# Reshaping a nanobody against a Vibrio deacylase

The surface this nanobody covered on its target, a Vibrio deacylase or possibly one domain of it, was built from strands and the loops between them. Leucines, an isoleucine and a tryptophan offered greasy footholds, with arginines and glutamate nearby.

Target sequence: MRAVVEVESLLFEGKEVTSIRAITGGFYRPQVELLQWVKEGDLLSVQTDAFGREVRRYLAPREGLVLSLNVEPMRATGALIVRLIH

Starting nanobody: QVQLQESGGGVVGPGGSLRLACAFSGRFPEDMAIAWFRQTPGEERDFVAAILLSGGNVSYGDFVEGRFTITRDNAKNTVNLQMNFLKPEDTADYYCAAIEITDEDGVDFYWGQGTQVTVSS

Co-folded model of the target and the binder:
């Protein structure tokens, strides 16, 4: 059974920008590309354990344009994963 | 203050074409994005197209369905939106925006005044 948590606890929401940040340090695999227009609920990134098993999913809180995207697999707690603009 | 000026709007019959231009003051950093949005009164803004100035990556809204093309003209400091096979549903005010990331959590938006596109049935 896969334990998956859909969380946005380090979310910065402004009128025109949303920054999505790593809740915990770990391995992150992006699920979107720069300039992709995403809808509310779209999968943005997946945190995995060292064996590649999904630990946590990061979803778009509202629709927007992907303008910043981290492609390096290791993220520290609080590090930027994806930035959306609206 | 950075300013944008849209042009190229007008009235056209169904199936027609228009070319919108977004002229910007001075030169923007190569890592900016320029986007087109459209809005009908009383409705939320729709994403039309975007281009990254540094890499030339482009993106389009789903409703575009291959009918529009966004390009950059470095010589004129413009970003252009070629709109083909226009439909009455494309009638809207079209706005361009320049988007600059200013710090880790900051983004500046620079909006034009809009240009009206009307596709008469």
């Amino acid at each position: 059974m896969r334990a998956v948590v859909e969380v946005e606890s380090l979310l910065f929401e402004g009128k025109e920008v949303t920054s999505i940040r790593a809740i915990t340090g770990g391995f992150y695999r992006p699920q979107v590309e720069l300039l992709q227009w995403v809808k509310e609920g779209d999968l943005l990134s997946v945190q995995t354990d060292a064996f590649g098993r999904e630990v946590r999913r990061y979803l778009a809180p509202r629709e927007g344009l992907v303008l910043s995207l981290n492609v390096e697999p290791m993220r520290a707690t609080g590090a930027l994963i994806v930035r959306l603009i609206h | 203050q950075v300013q944008l000026q849209e042009s190229g709007g007008g009235v056209v019959g169904p199936g027609g074409s228009l070319r919108l231009a977004c002229a910007f003051s001075g030169r923007f950093p190569e890592d900016m994005a320029i986007a087109w949005f459209r809005q009908t009164p009383g409705e939320e803004r729709d994403f039309v197209a975007a281009i990254l100035l540094s890499g030339g990556n482009v993106s389009y809204g789903d409703f575009v369905e291959g009918r529009f093309t966004i390009t950059r003209d470095n010589a004129k400091n413009t970003v252009n939106l070629q709109m083909n096979f226009l439909k009455p549903e494309d009638t809207a005010d079209y706005y361009c925006a320049a988007i600059e990331i200013t710090d880790e959590d900051g983004v500046d938006f620079y909006w034009g005044q809009g240009t009206q596109v009307t596709v008469s049935s």

Numbering runs sequentially along each chain and follows no antibody scheme. Structures and outcomes alike were computed, with no assay behind them.

At the start, the binder's CDR2 gathered around target L35, and framework F37 and F47 rested on target W37. CDR3 covered target V17, L67 and I85 and paired with target R21. Each round changed the working design, the best so far, and was judged against it.

## Round 1: I51W and E104W

I51W with E104W underperformed in silico, and the variant could not be placed confidently. In CDR3, E104 had formed a salt bridge with target R21, which tryptophan cannot do. I51, in CDR2, had only grazed target L35.

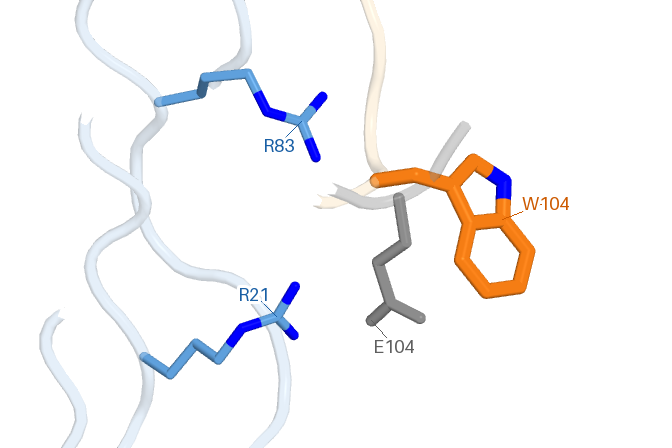
E104W overlaid on the earlier pose near target R21 and R83, with the old side chain gray, the new orange and target residues blue. Each close-up shows one of several predicted models, with close polar atoms joined by dashes; the text counts only contacts that most of the models share.

## Round 2: L52K, I99M, I101F and D105S

Together, L52K, I99M, I101F and D105S were expected to hurt. No reliable pose emerged. Lysine brought charge to a position facing target L35, both CDR3 isoleucines on target L67 changed shape, and serine removed an acid paired with target R21. Any could have mattered.

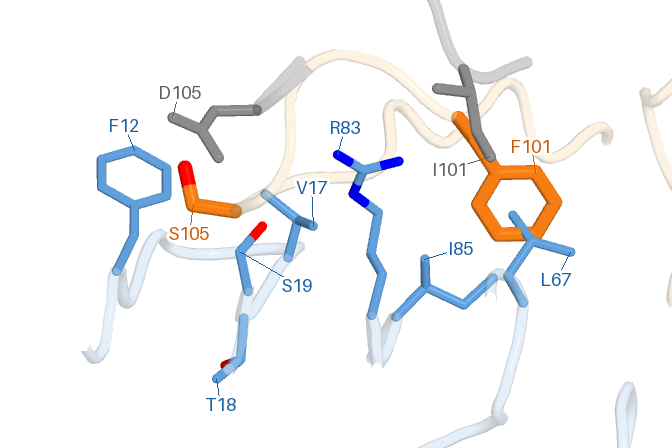
I101F and D105S on the earlier pose, with target V17, L67, R83 and I85.

## Round 3: L52H, N57D, S59Y and E104Q

The set L52H, N57D, S59Y and E104Q underperformed in silico, leaving the pose uncertain. Binder S59 had hydrogen-bonded to the backbone of target L35, at a distance tyrosine probably could not match. E104Q also neutralized a partner of target R21.

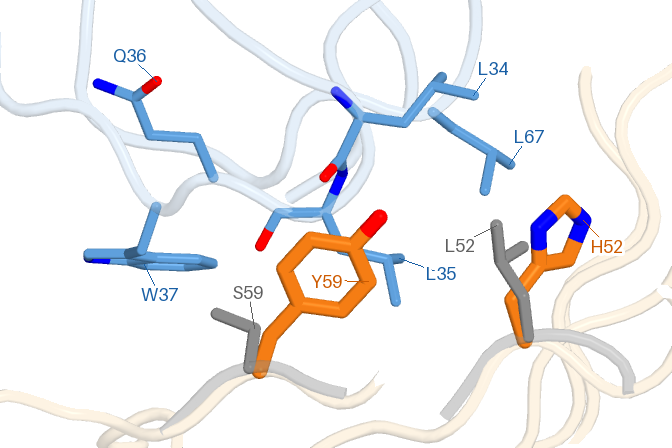
S59Y and L52H on the earlier pose, beside target L34, L35 and W37.

## Round 4: N57K and G106D

N57K and G106D were expected to help, and both entered the working design. Where asparagine had skimmed target L35, lysine packed against it and formed a salt bridge with target E33. A long chain with a charged tip plausibly suited that mixed patch. Position 106 made no lasting contact either way, though its contribution was not isolated.

Elsewhere, binder R45 paired with target E16 and T102 gained a backbone hydrogen bond to target S68, while E104 lost target R21.

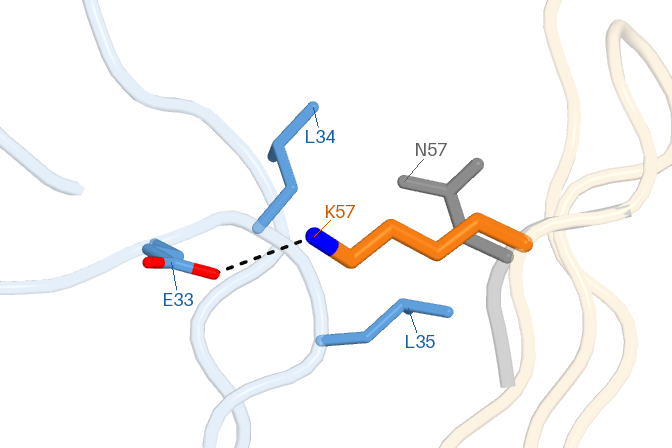
N57K beside target E33, L34 and L35.

## Round 5: A50L, K57H, I101W and D105Y

Combining A50L, K57H, I101W and D105Y was expected to hurt badly. The variant had no dependable pose. It gave up the charges paired with target E33 and R21, and added bulk near target L35 and L67.

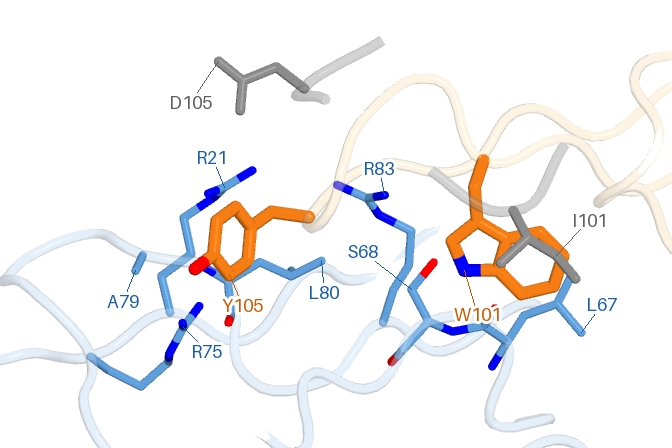
D105Y and I101W on the earlier pose, near target R21, L67 and R83.

## Round 6: I51V, L52F, I99E and D103Y

With I51V, L52F, I99E and D103Y, the design underperformed heavily in silico and its placement was unclear. One suspect was I99E, which put an acid where isoleucine had packed on target L67 and I85. Burying an unpaired charge is usually costly.

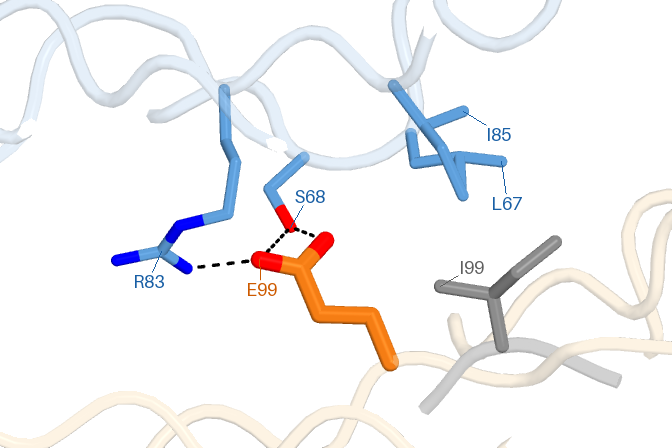
I99E with target L67, S68, R83 and I85.

## Round 7: K57W and D103T

K57W plus D103T was expected to hurt considerably, with no trustworthy pose. Tryptophan could not keep lysine's salt bridge to target E33. Binder D103 had only brushed the target, but it lay near target R21 and R83, so its charge may also have counted.

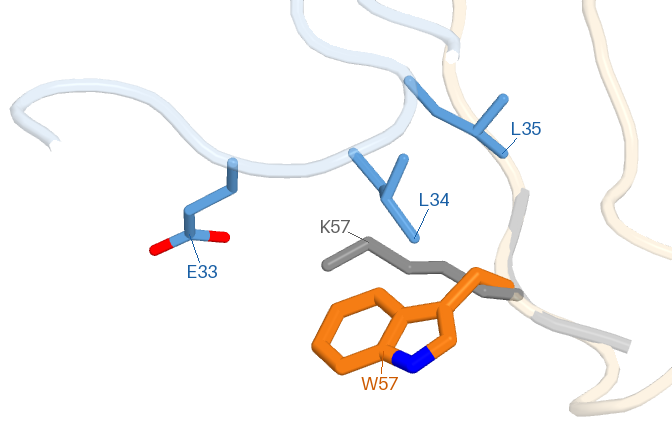
K57W on the earlier pose, beside target E33, L34 and L35.

## Round 8: L52H, V58I, E104Y and D105H

L52H, V58I, E104Y and D105H underperformed in silico. The binder shifted, and H52 met target L34 instead of L35. Binder Y104 lost steady contact, while H105 traded the salt bridge with target R21 for a backbone hydrogen bond to target R83. Removing both acids may have loosened CDR3.

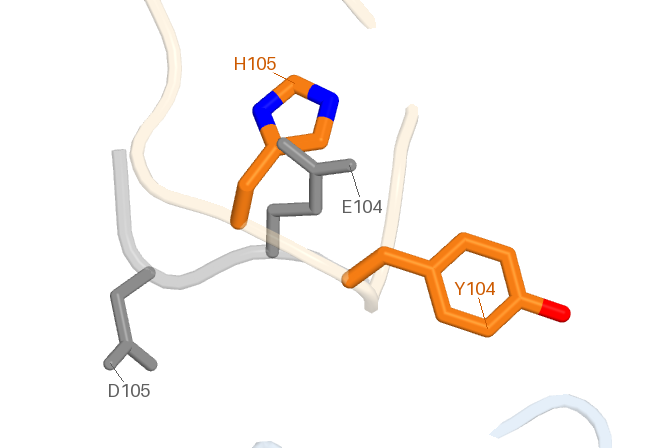
D105H and E104Y, with the old binder overlaid on the new pose.

## Round 9: A33W, A50W, T102A and E104Q

A33W, A50W, T102A and E104Q underperformed by a wide margin in silico. The pose was unresolved, but crowding seemed plausible: tryptophans replaced alanines that had sat against target L67 and L35. Both CDR3 positions had made backbone hydrogen bonds to target R83.

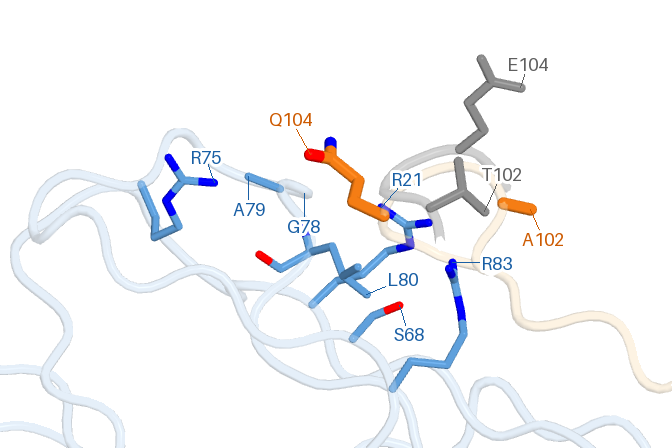
E104Q and T102A on the earlier pose, near target S68, R75 and R83.

## Round 10: A33P, A35V, S59L and F109L

The changes A33P, A35V, S59L and F109L were expected to hurt greatly, and gave no convincing pose. Proline may have distorted CDR1 beside target L67, while S59L removed a hydroxyl next to the backbone of target L35. Binder F109 had covered target E16, V17 and I85.

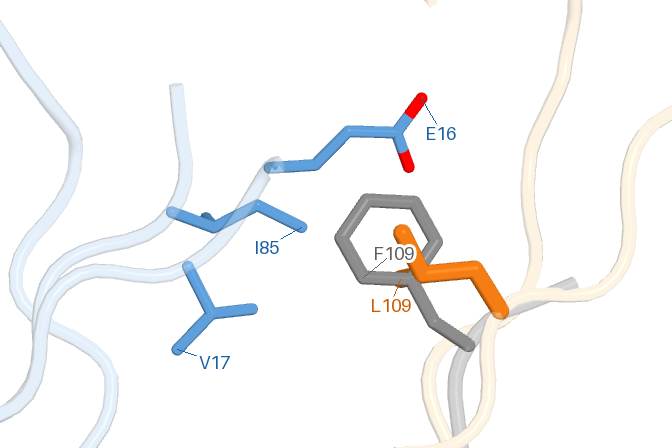
F109L beside target E16, V17 and I85.

## Round 11: A33I, I101L, V107L and F109L

A33I, I101L, V107L and F109L outperformed the working design in silico and were all kept. In CDR1, I33 reached both target L35 and L67, where alanine had met only L67, a plausible source of the gain. Binder L101 touched target L67 lightly, L107 stayed on target R83, and L109 held target E16 and I85. F109L was therefore tolerable in this company.

Binder E104 also gained a salt bridge with target R75, although L52's packing and T102's hydrogen bonds were lost.

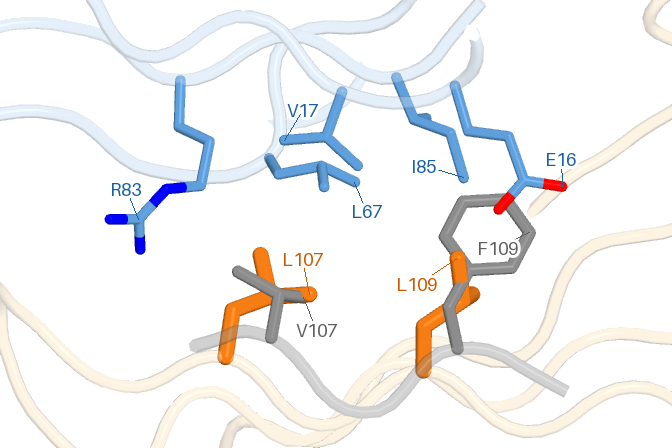
F109L and V107L with target E16, V17, R83 and I85.

## Round 12: I33L and V58K

I33L and V58K were expected to hurt. Leucine kept target L35 but lost L67, suggesting that isoleucine's shape spanned the pair better. Binder position 58 went from a glancing contact with target L35 to nothing steady.

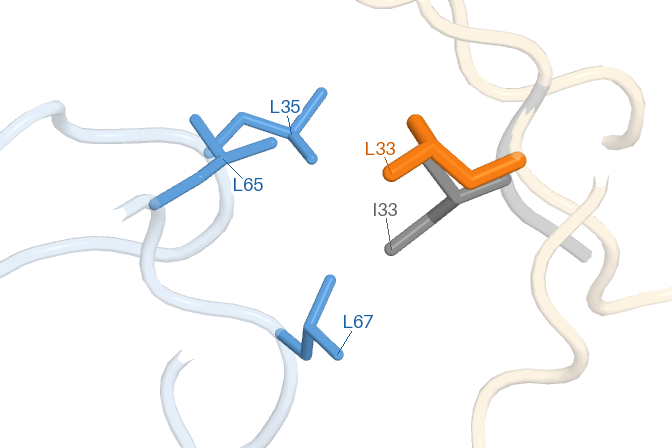
I33L beside target L35, L65 and L67.

## Round 13: F28Y, E100D, T102P and L107F

The variant carrying F28Y, E100D, T102P and L107F outperformed in silico and became the working design. Phenylalanine at 107 kept target R83 and added V17, perhaps because its broad ring covered more surface. The other positions made no steady contact before or after, though they could have influenced loop shape.

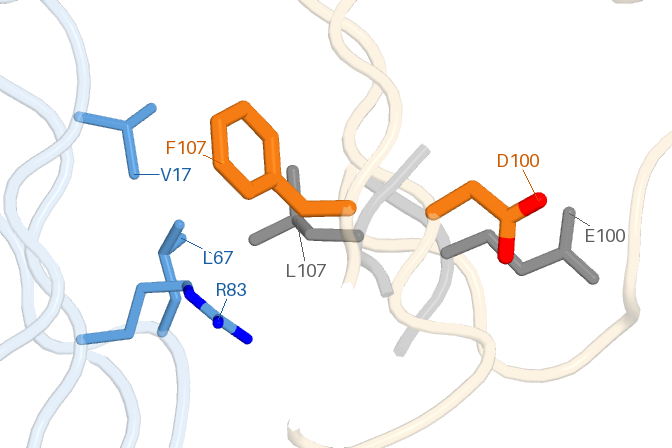
L107F and E100D with target V17, L67 and R83.

## Round 14: D31N and L52G

D31N with L52G underperformed sharply in silico. Their own contacts explained little, since position 31 had no steady partner and L52 only skirted target L34 and L35. However, binder I33 lost target L67 and E104 lost target L80 and R83, hinting at an indirect effect on the loops.

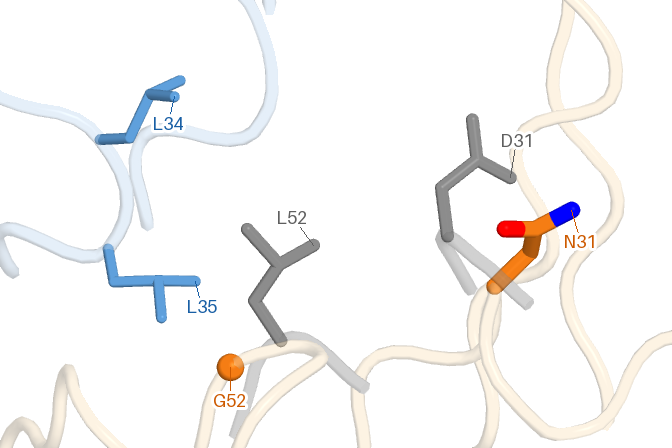
L52G and D31N with target L34 and L35.

## Round 15: D105M and L109R

D105M and L109R were expected to hurt substantially. Methionine still touched target R21, but without a salt bridge. Arginine gained one with target E16 and stayed on I85, while binder I33 lost target L67 and F107 lost target R83. The new charge pair apparently did not compensate.

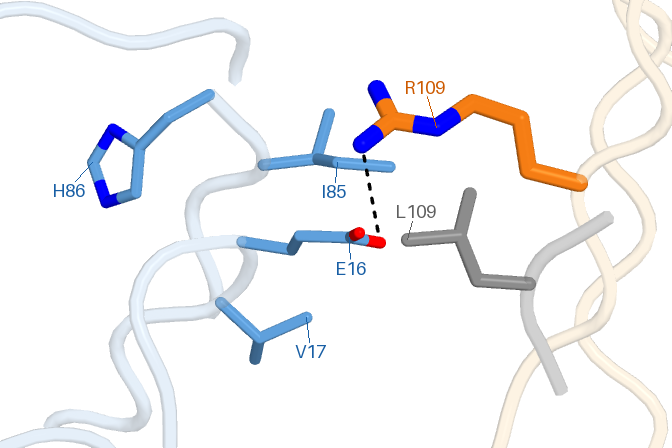
L109R beside target E16, V17, I85 and H86.

## Round 16: I33L, S59L, I99V and L101G

Taken together, I33L, S59L, I99V and L101G underperformed severely in silico. No firm pose was found. Binder positions 33, 99 and 101 had all packed on target L67, so the changes probably thinned its cover, and position 59 again lost its hydroxyl.

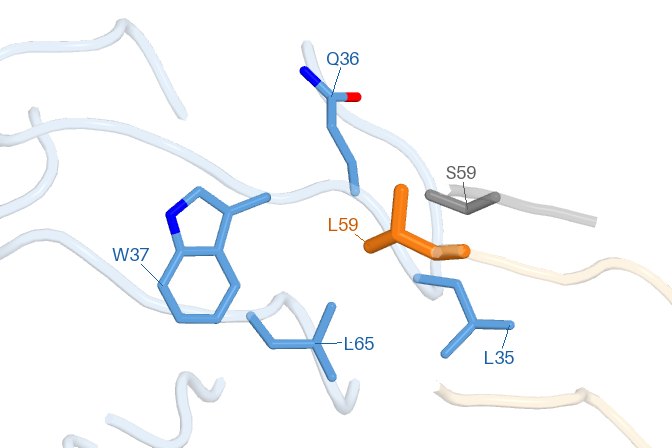
S59L with target L35, Q36, W37 and L65.

## Round 17: I33V, D106T, F107L and L109G

I33V, D106T, F107L and L109G were expected to hurt a great deal. The pose moved, with binder V33 reaching target L35 but not L67. Glycine at 109, lacking a side chain, lost the packing on target E16 and I85. Binder L107 still met target V17 and R83, and position 106 stayed marginal.

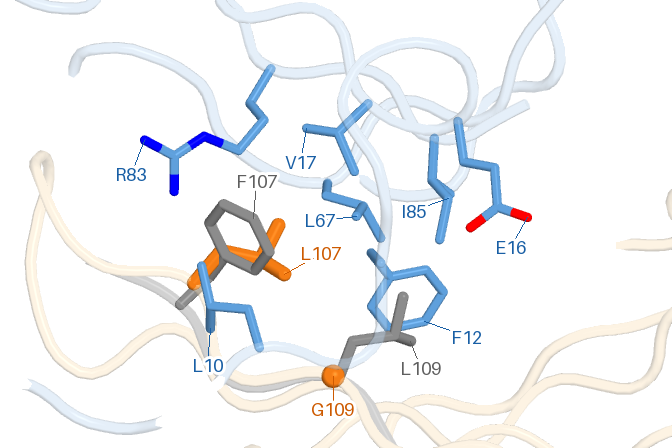
F107L and L109G with target E16, V17, R83 and I85.

## Round 18: A50Y, S59T, D103S and E104D

A50Y, S59T, D103S and E104D underperformed markedly in silico, without a credible pose. Tyrosine may have crowded target L35. Aspartate kept the charge at binder position 104, but may have been too short to reach target R75.

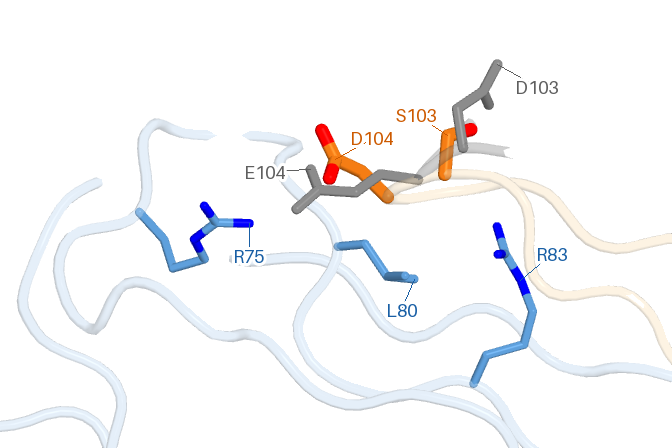
E104D and D103S on the earlier pose, near target R75, L80 and R83.

## What this target wants

The best design came from round 13 and included the changes from rounds 4 and 11. It far outperformed the start in silico, though its predicted interface was only moderately confident.

Final nanobody: QVQLQESGGGVVGPGGSLRLACAFSGRYPEDMIIAWFRQTPGEERDFVAAILLSGGKVSYGDFVEGRFTITRDNAKNTVNLQMNFLKPEDTADYYCAAIDLPDEDDFDLYWGQGTQVTVSS

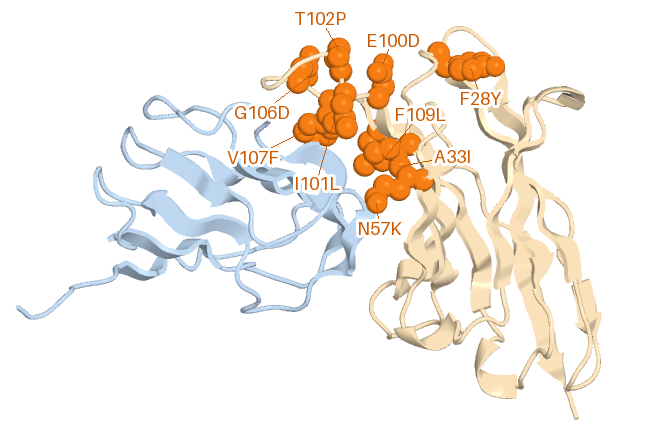
The final complex, target pale blue and binder pale orange, with side chains that differ from the start as orange spheres.

The predictions favored a hydrophobic center. Binder I33 spanned target L35 and L67, I99 and L101 added cover on L67, F107 lay on target V17 and R83, and L109 on target E16 and I85. Framework F47 covered target W37 and L65. Beside target L35, small A50, hydrogen-bonding S59 and long K57 were preferred, although K57 ended up packing on target L34 and L35 without its earlier salt bridge.

Around that center, the predictions favored complementary charges: binder E104 with target R75, D105 with target R21, and framework R45 and E44 with target E16 and R62, respectively.

They argued against bulk at binder position 50, charge at 99, glycine at 52, 101 or 109, and replacing S59, E104 or D105. Because changes always came in groups, these preferences remain inferences.